# A minibinder against a Neisseria glycosyltransferase

The starting design is a 67-residue helical minibinder that rests its first and third helices against a glycosyltransferase family 9 protein from Neisseria. All structures and effects on binding described here are computational estimates, with no experiment behind them.

Target sequence, possibly only part of the protein: MTAKTLFKAIKKRLQTLRIRAGKAWLDRAPVPSEKPLAPENIGGILFLRQDGKIGDYIVSSFAFREIKKSAPHIRISVVCTEANRSLFDANPHIDAVHIVQAKSSRSYRETGRSIAGQYDVVIDPTVLVRNRDLVLIRSISAPYNIGFAKENYHIFNRNIADKKQH

Starting binder: MSLEELETFGKLMQSIYKQKMSGQKINKKEAKKALKLAKKGFKKSKDPDAKKFFKSFIVILEIILEQ

In silico complex, binder last:
Amino acid sequence: MTAKTLFKAIKKRLQTLRIRAGKAWLDRAPVPSEKPLAPENIGGILFLRQDGKIGDYIVSSFAFREIKKSAPHIRISVVCTEANRSLFDANPHIDAVHIVQAKSSRSYRETGRSIAGQYDVVIDPTVLVRNRDLVLIRSISAPYNIGFAKENYHIFNRNIADKKQH
Amino acid sequence: MSLEELETFGKLMQSIYKQKMSGQKINKKEAKKALKLAKKGFKKSKDPDAKKFFKSFIVILEIILEQ
Repeated sequence: MTAKTLFKAIKKRLQTLRIRAGKAWLDRAPVPSEKPLAPENIGGILFLRQDGKIGDYIVSSFAFREIKKSAPHIRISVVCTEANRSLFDANPHIDAVHIVQAKSSRSYRETGRSIAGQYDVVIDPTVLVRNRDLVLIRSISAPYNIGFAKENYHIFNRNIADKKQH
Repeated sequence: MSLEELETFGKLMQSIYKQKMSGQKINKKEAKKALKLAKKGFKKSKDPDAKKFFKSFIVILEIILEQ
């Protein structure tokens, strides 16, 4: 086996192990609320925007407005980085901004712990699952975590399928 | 990061994973060595995908070592 071929084989095995290890250590189902997931039972919603994508901001901005129109009692907050906090600082529908340092897993855990129990719903609108995000979400300890096309992860106890039709 | 170091890292992570799946206490000496190698791989890699790869393991290993 050539050195190049051995290197590729090791990397392939490690990619599989990365996924398995992330699930084994980080993927914990939340403890759900005894109350059903309904607007009257929601005091706070937290959107995860630390990935910095601008297109996701536009979609989220419509959601912030519509939530405030239909359920003005719901507090809306965001997790982001210093790089994209300006997108949220001026938004009148956002009640709080929480900052994580993009390359620090400690920052994700510490921020999540500092706001533990403050939110009823966490929404992760991203397409990819990063281990840092799992650390953040489990540290926040919200009873409902909403994911998009993340059925393979127990931490997202509510999941919106990525299908155009049924 | 050398091929030998990458192989050592792979063996350590496989061992740690098997300990977890068997319900055993994680060997912290192995986890510390794996973390050192993962950090070296993260620092030495120029490829963004390789950096993300090593960061994923660093996250897990730091959780393991805090327990």

Binder helix 1 follows a largely hydrophobic stripe that includes target Phe7, Ile10, Leu14, Leu17 and Trp25. Helix 3 shares this stripe and also reaches target Arg18, Ser105, Arg109 and Asn131.

Each design is compared with the parent sequence, the best one so far. Residues belong to the binder unless marked as the target's.

## The two contact helices

The first design is Phe9Ala+Lys20Tyr. Phe9 rests on target Leu14, while Lys20 lies against target Ala24 and Trp25, near the like charge of target Arg28. The pair comes out far behind in the prediction. No reliable bound arrangement emerges, and the two effects cannot be separated.

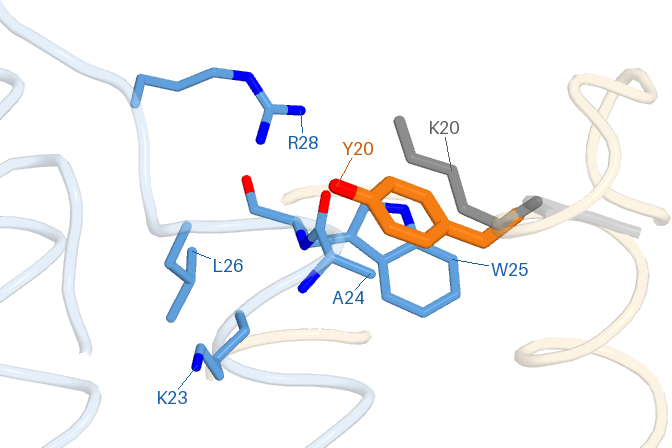
Lys20Tyr is overlaid on the parent's pose near target Ala24, Trp25 and Arg28, with the old side chain gray, the new one orange and target residues blue. Here and below, any dashes link polar atoms that lie close in one sampled model; the text follows the consensus of the predictions, so the two can differ.

Ser56Asp changes a helix 3 serine that touches target Arg18 and hydrogen bonds through its backbone to target Asn131. Predicted affinity increases greatly, and this becomes the parent sequence. Asp56 keeps those contacts, adding a salt bridge to target Arg18 and a hydrogen bond to the backbone of target Asn131. The carboxylate probably helps by pairing with a charge that serine cannot balance.

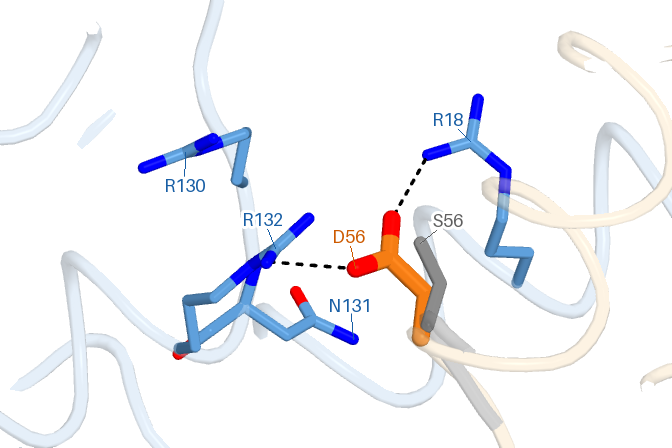
Ser56Asp is shown with target Arg18, Asn131 and Arg132.

Lys20Leu+Ile60Lys replaces the lysine beside target Ala24 and Trp25, along with an isoleucine nestled against target Ala21, Trp25 and Leu26. The predicted effect is strongly negative, and the binder cannot be placed with confidence. Burying a charge at position 60 could be costly, but Leu20 may also be responsible.

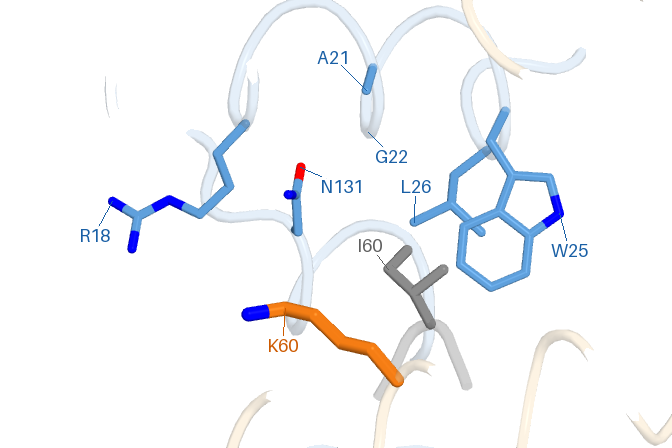
Ile60Lys appears among target Ala21, Trp25 and Leu26.

In Val59Gln+Glu66Gln, the original valine contacts target Asn131 and Arg132, and the glutamate forms a salt bridge with target Arg109. The modelled interaction gets much weaker. Gln59 hydrogen bonds to target Ser105 and touches target Val135, but Gln66 finds no lasting partner, and Asp56 loses its hydrogen bonds to target Asn131. These losses plausibly outweigh the new contacts.

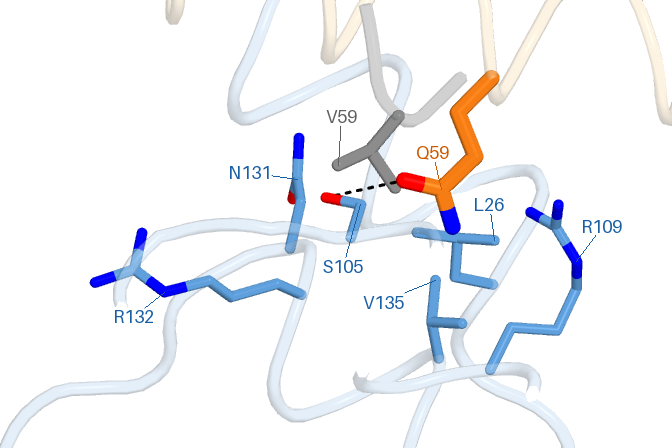
Val59Gln is drawn with target Ser105, Asn131, Arg132 and Val135.

## Along the target's hydrophobic helix

Lys20Phe alters only the lysine lying on target Ala24 and Trp25. It is predicted to be highly deleterious, leaving no dependable model of the complex. A ring beside tryptophan and one less positive charge near target Arg28 both look attractive, so the contacts do not explain this result.

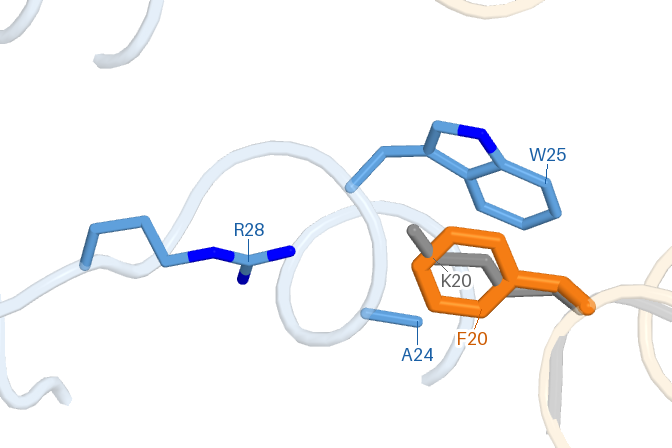
Lys20Phe is superimposed on the parent's pose beside target Ala24, Trp25 and Arg28.

Phe57Met replaces a ring seated against target Leu14, Leu17 and Arg18. Predicted affinity decreases sharply. Met57 touches target Arg18 and Ala21, the binder shifts, and Leu3 and Leu6 both lose target Phe7. A flexible chain may hold the helices in register less well than a rigid ring.

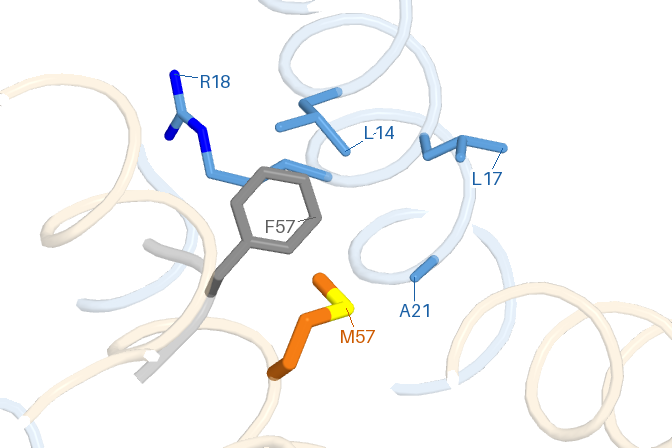
Phe57Met is shown against target Leu14, Leu17, Arg18 and Ala21.

Phe53Ala+Phe57Tyr changes that same ring and its neighbour one turn away, which touches target Leu14 and Gln15. This design comes out ahead in the prediction, and both substitutions join the parent sequence. Tyr57 lies against target Leu14 and Arg18 and hydrogen bonds to their backbone, while Ala53 touches target Arg18. Asp56 loses its contacts with target Asn131. Tyrosine may add a polar anchor while alanine makes room, although neither is tested alone.

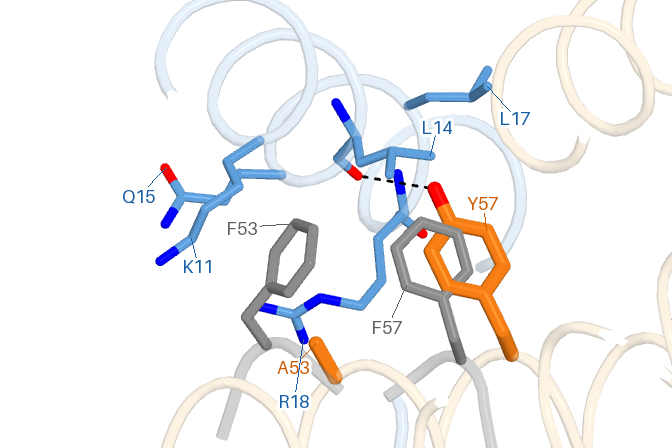
Phe53Ala+Phe57Tyr appears with target Leu14, Gln15, Leu17 and Arg18.

Gln14Thr shortens a helix 1 residue that only grazes target Leu17. The substitution is predicted to be neutral and is not kept. Thr14 merely brushes target Arg13 and Leu17, suggesting that this position is too peripheral to matter much.

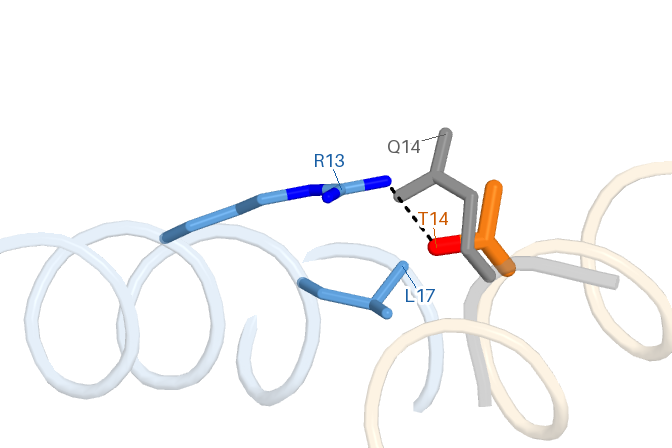
Gln14Thr is drawn near target Arg13 and Leu17.

Ile60Met exchanges the branched side chain on target Ala21, Trp25 and Leu26 for a straight one. The modelled interaction gets weaker. Met60 contacts target Ala21 and Gly22 but gives up the two larger residues, so isoleucine's shape probably matters as well as its hydrophobicity.

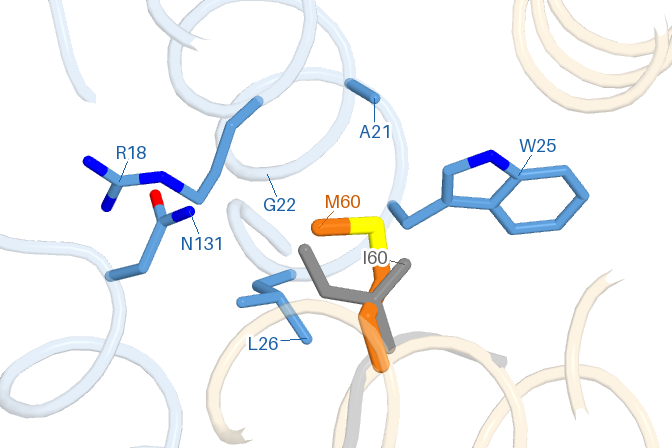
Ile60Met is shown with target Ala21, Gly22, Trp25 and Leu26.

## The ends of helix 1 and the middle of helix 3

Glu7Lys reverses the charge of a residue leaning on target Ile10. Predicted affinity is essentially unchanged, and the parent sequence stays. Lys7 touches the same isoleucine, a contact that likely uses the carbon stem both side chains share.

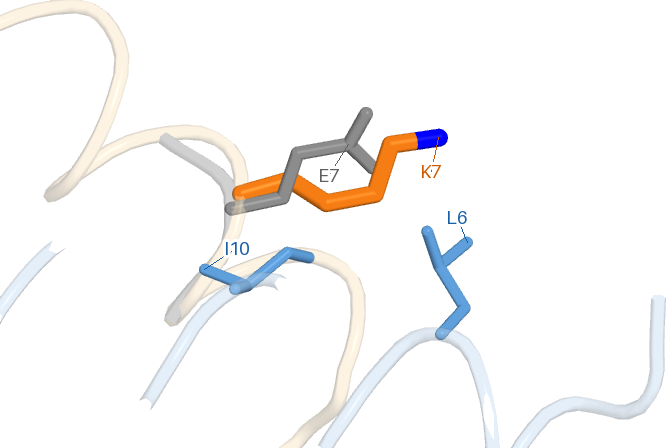
Glu7Lys appears beside target Leu6 and Ile10.

Lys20Met+Ile58Ala changes the lysine on target Ala24 and Trp25 and trims an isoleucine that scarcely reaches target Arg106. The design falls far behind in the prediction, with no well-defined placement on the target. Methionine resembles an uncharged lysine, hinting that the charge matters, but Ala58 could also contribute.

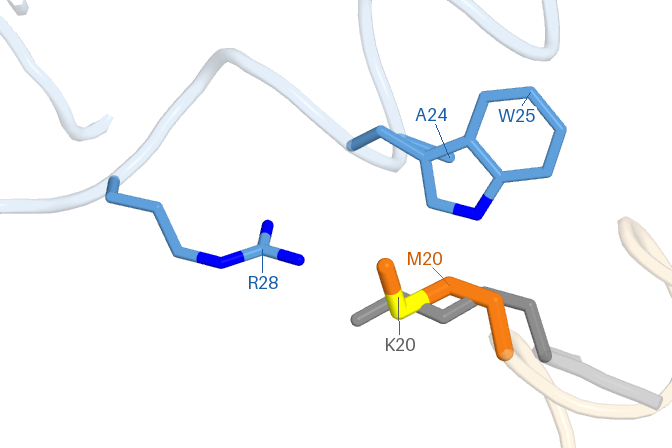
Lys20Met is drawn with target Ala24, Trp25 and Arg28.

Lys20Trp+Tyr57Glu replaces the same lysine and the tyrosine bonded to the backbone of target Leu14 and Arg18. The predicted effect is large and negative. Without a trustworthy pose, the damage could reflect the missing ring at 57, the missing lysine at 20, or both.

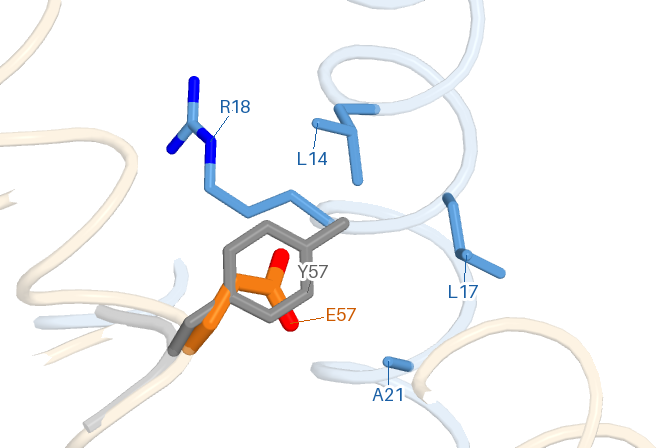
Tyr57Glu is overlaid on the parent's pose near target Leu14, Leu17 and Arg18.

Lys20Ile puts a branched aliphatic residue where lysine meets target Ala24 and Trp25. Predicted affinity drops steeply, and the binding geometry becomes uncertain. Aromatic bulk alone is therefore unlikely to explain the behaviour of this position.

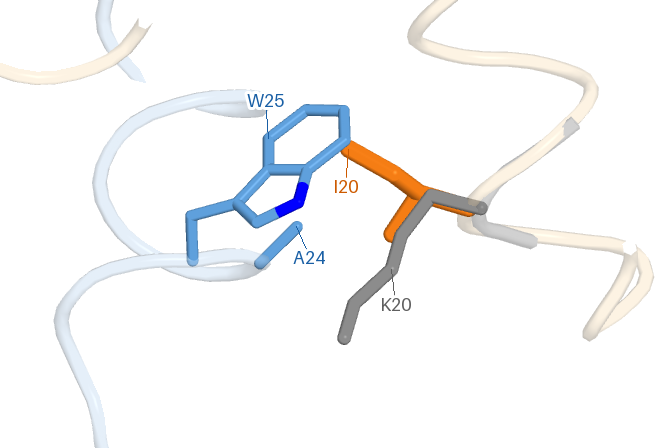
Lys20Ile is laid onto the parent's pose beside target Ala24 and Trp25.

Lys20Val places a smaller side chain at that same contact. It too is predicted to be severely deleterious, with no convincing complex. Every replacement tried here is uncharged and more hydrophobic, so lysine may help define which face of the binder points toward solvent, though the contacts cannot establish this.

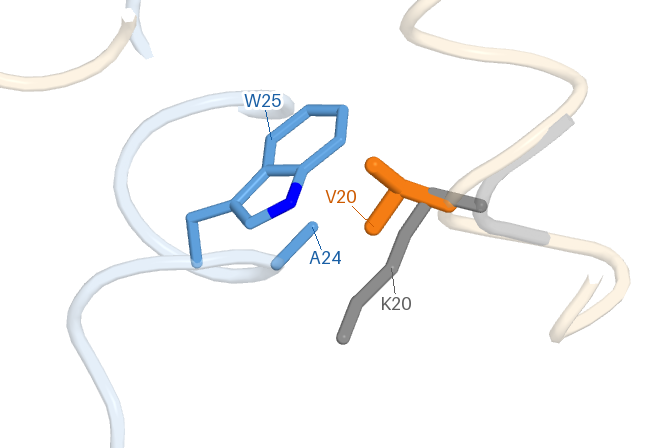
Lys20Val is superimposed on the parent's pose with target Ala24 and Trp25.

## The edges of the interface

Lys55Asp reverses the charge of a helix 3 residue that touches Ser104 in a target loop. The modelled interaction gets stronger, and the substitution enters the parent sequence. Asp55 retains that contact, hydrogen bonds to the backbone of target Ser105 and Arg106, and forms a salt bridge with that arginine. These residues begin a target helix, where free backbone NH groups probably welcome a carboxylate.

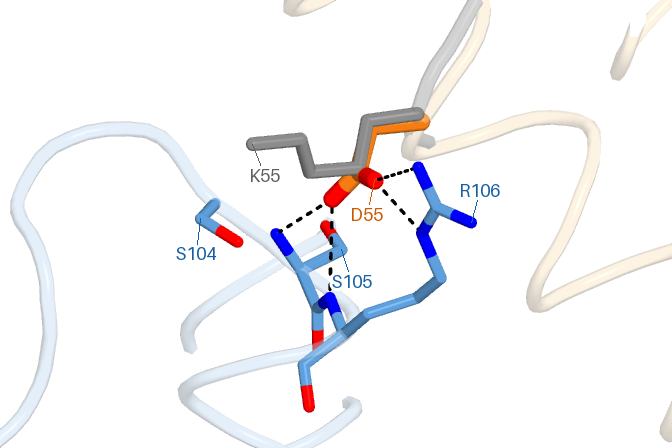
Lys55Asp is shown with target Ser104, Ser105 and Arg106.

Glu7Tyr puts a ring in place of the glutamate on target Ile10. The predicted effect is negligible, so Glu7 stays. Tyr7 keeps the same partner and gains no other, consistent with a tolerant position.

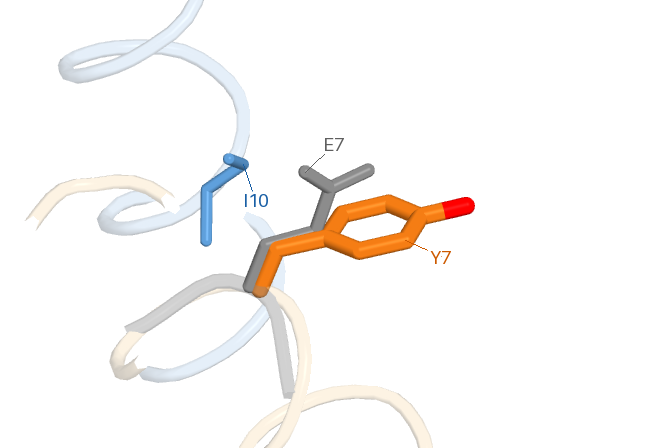
Glu7Tyr appears next to target Ile10.

## The interface as a whole

The best design carries Phe53Ala+Lys55Asp+Ser56Asp+Phe57Tyr and comes out far ahead of the start in the prediction, with a confidently modelled interface.

Its sequence is: MSLEELETFGKLMQSIYKQKMSGQKINKKEAKKALKLAKKGFKKSKDPDAKKAFDDYIVILEIILEQ

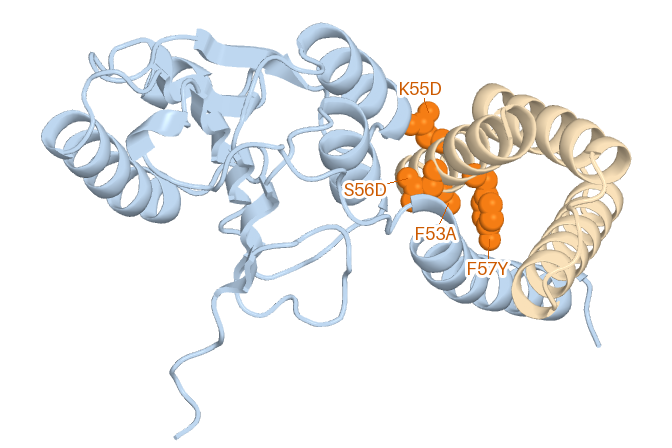
The whole final complex shows the target in pale blue and the binder in pale orange, with the substituted side chains as orange spheres.

The predictions favor a binder that covers the target's hydrophobic stripe and meets the neighbouring arginines with acids. Leu3, Leu6, Phe9, Ile16 and Tyr17 line the stripe, and branched Ile60 fits against target Trp25 and Leu26. Aspartate is favored at 56, facing target Arg18, and at 55, facing target Arg106. In the final model, Glu62 and Glu66 extend this pattern to target Arg109 and Arg113. Position 57 does best with an aromatic ring, particularly tyrosine combined with alanine at 53.

Positions 7 and 14 tolerate the substitutions tried but offer no predicted gain. The predictions argue against methionine at 57 or 60, paired glutamines at 59 and 66, and hydrophobic replacements for Lys20, however inviting the nearby target tryptophan looks.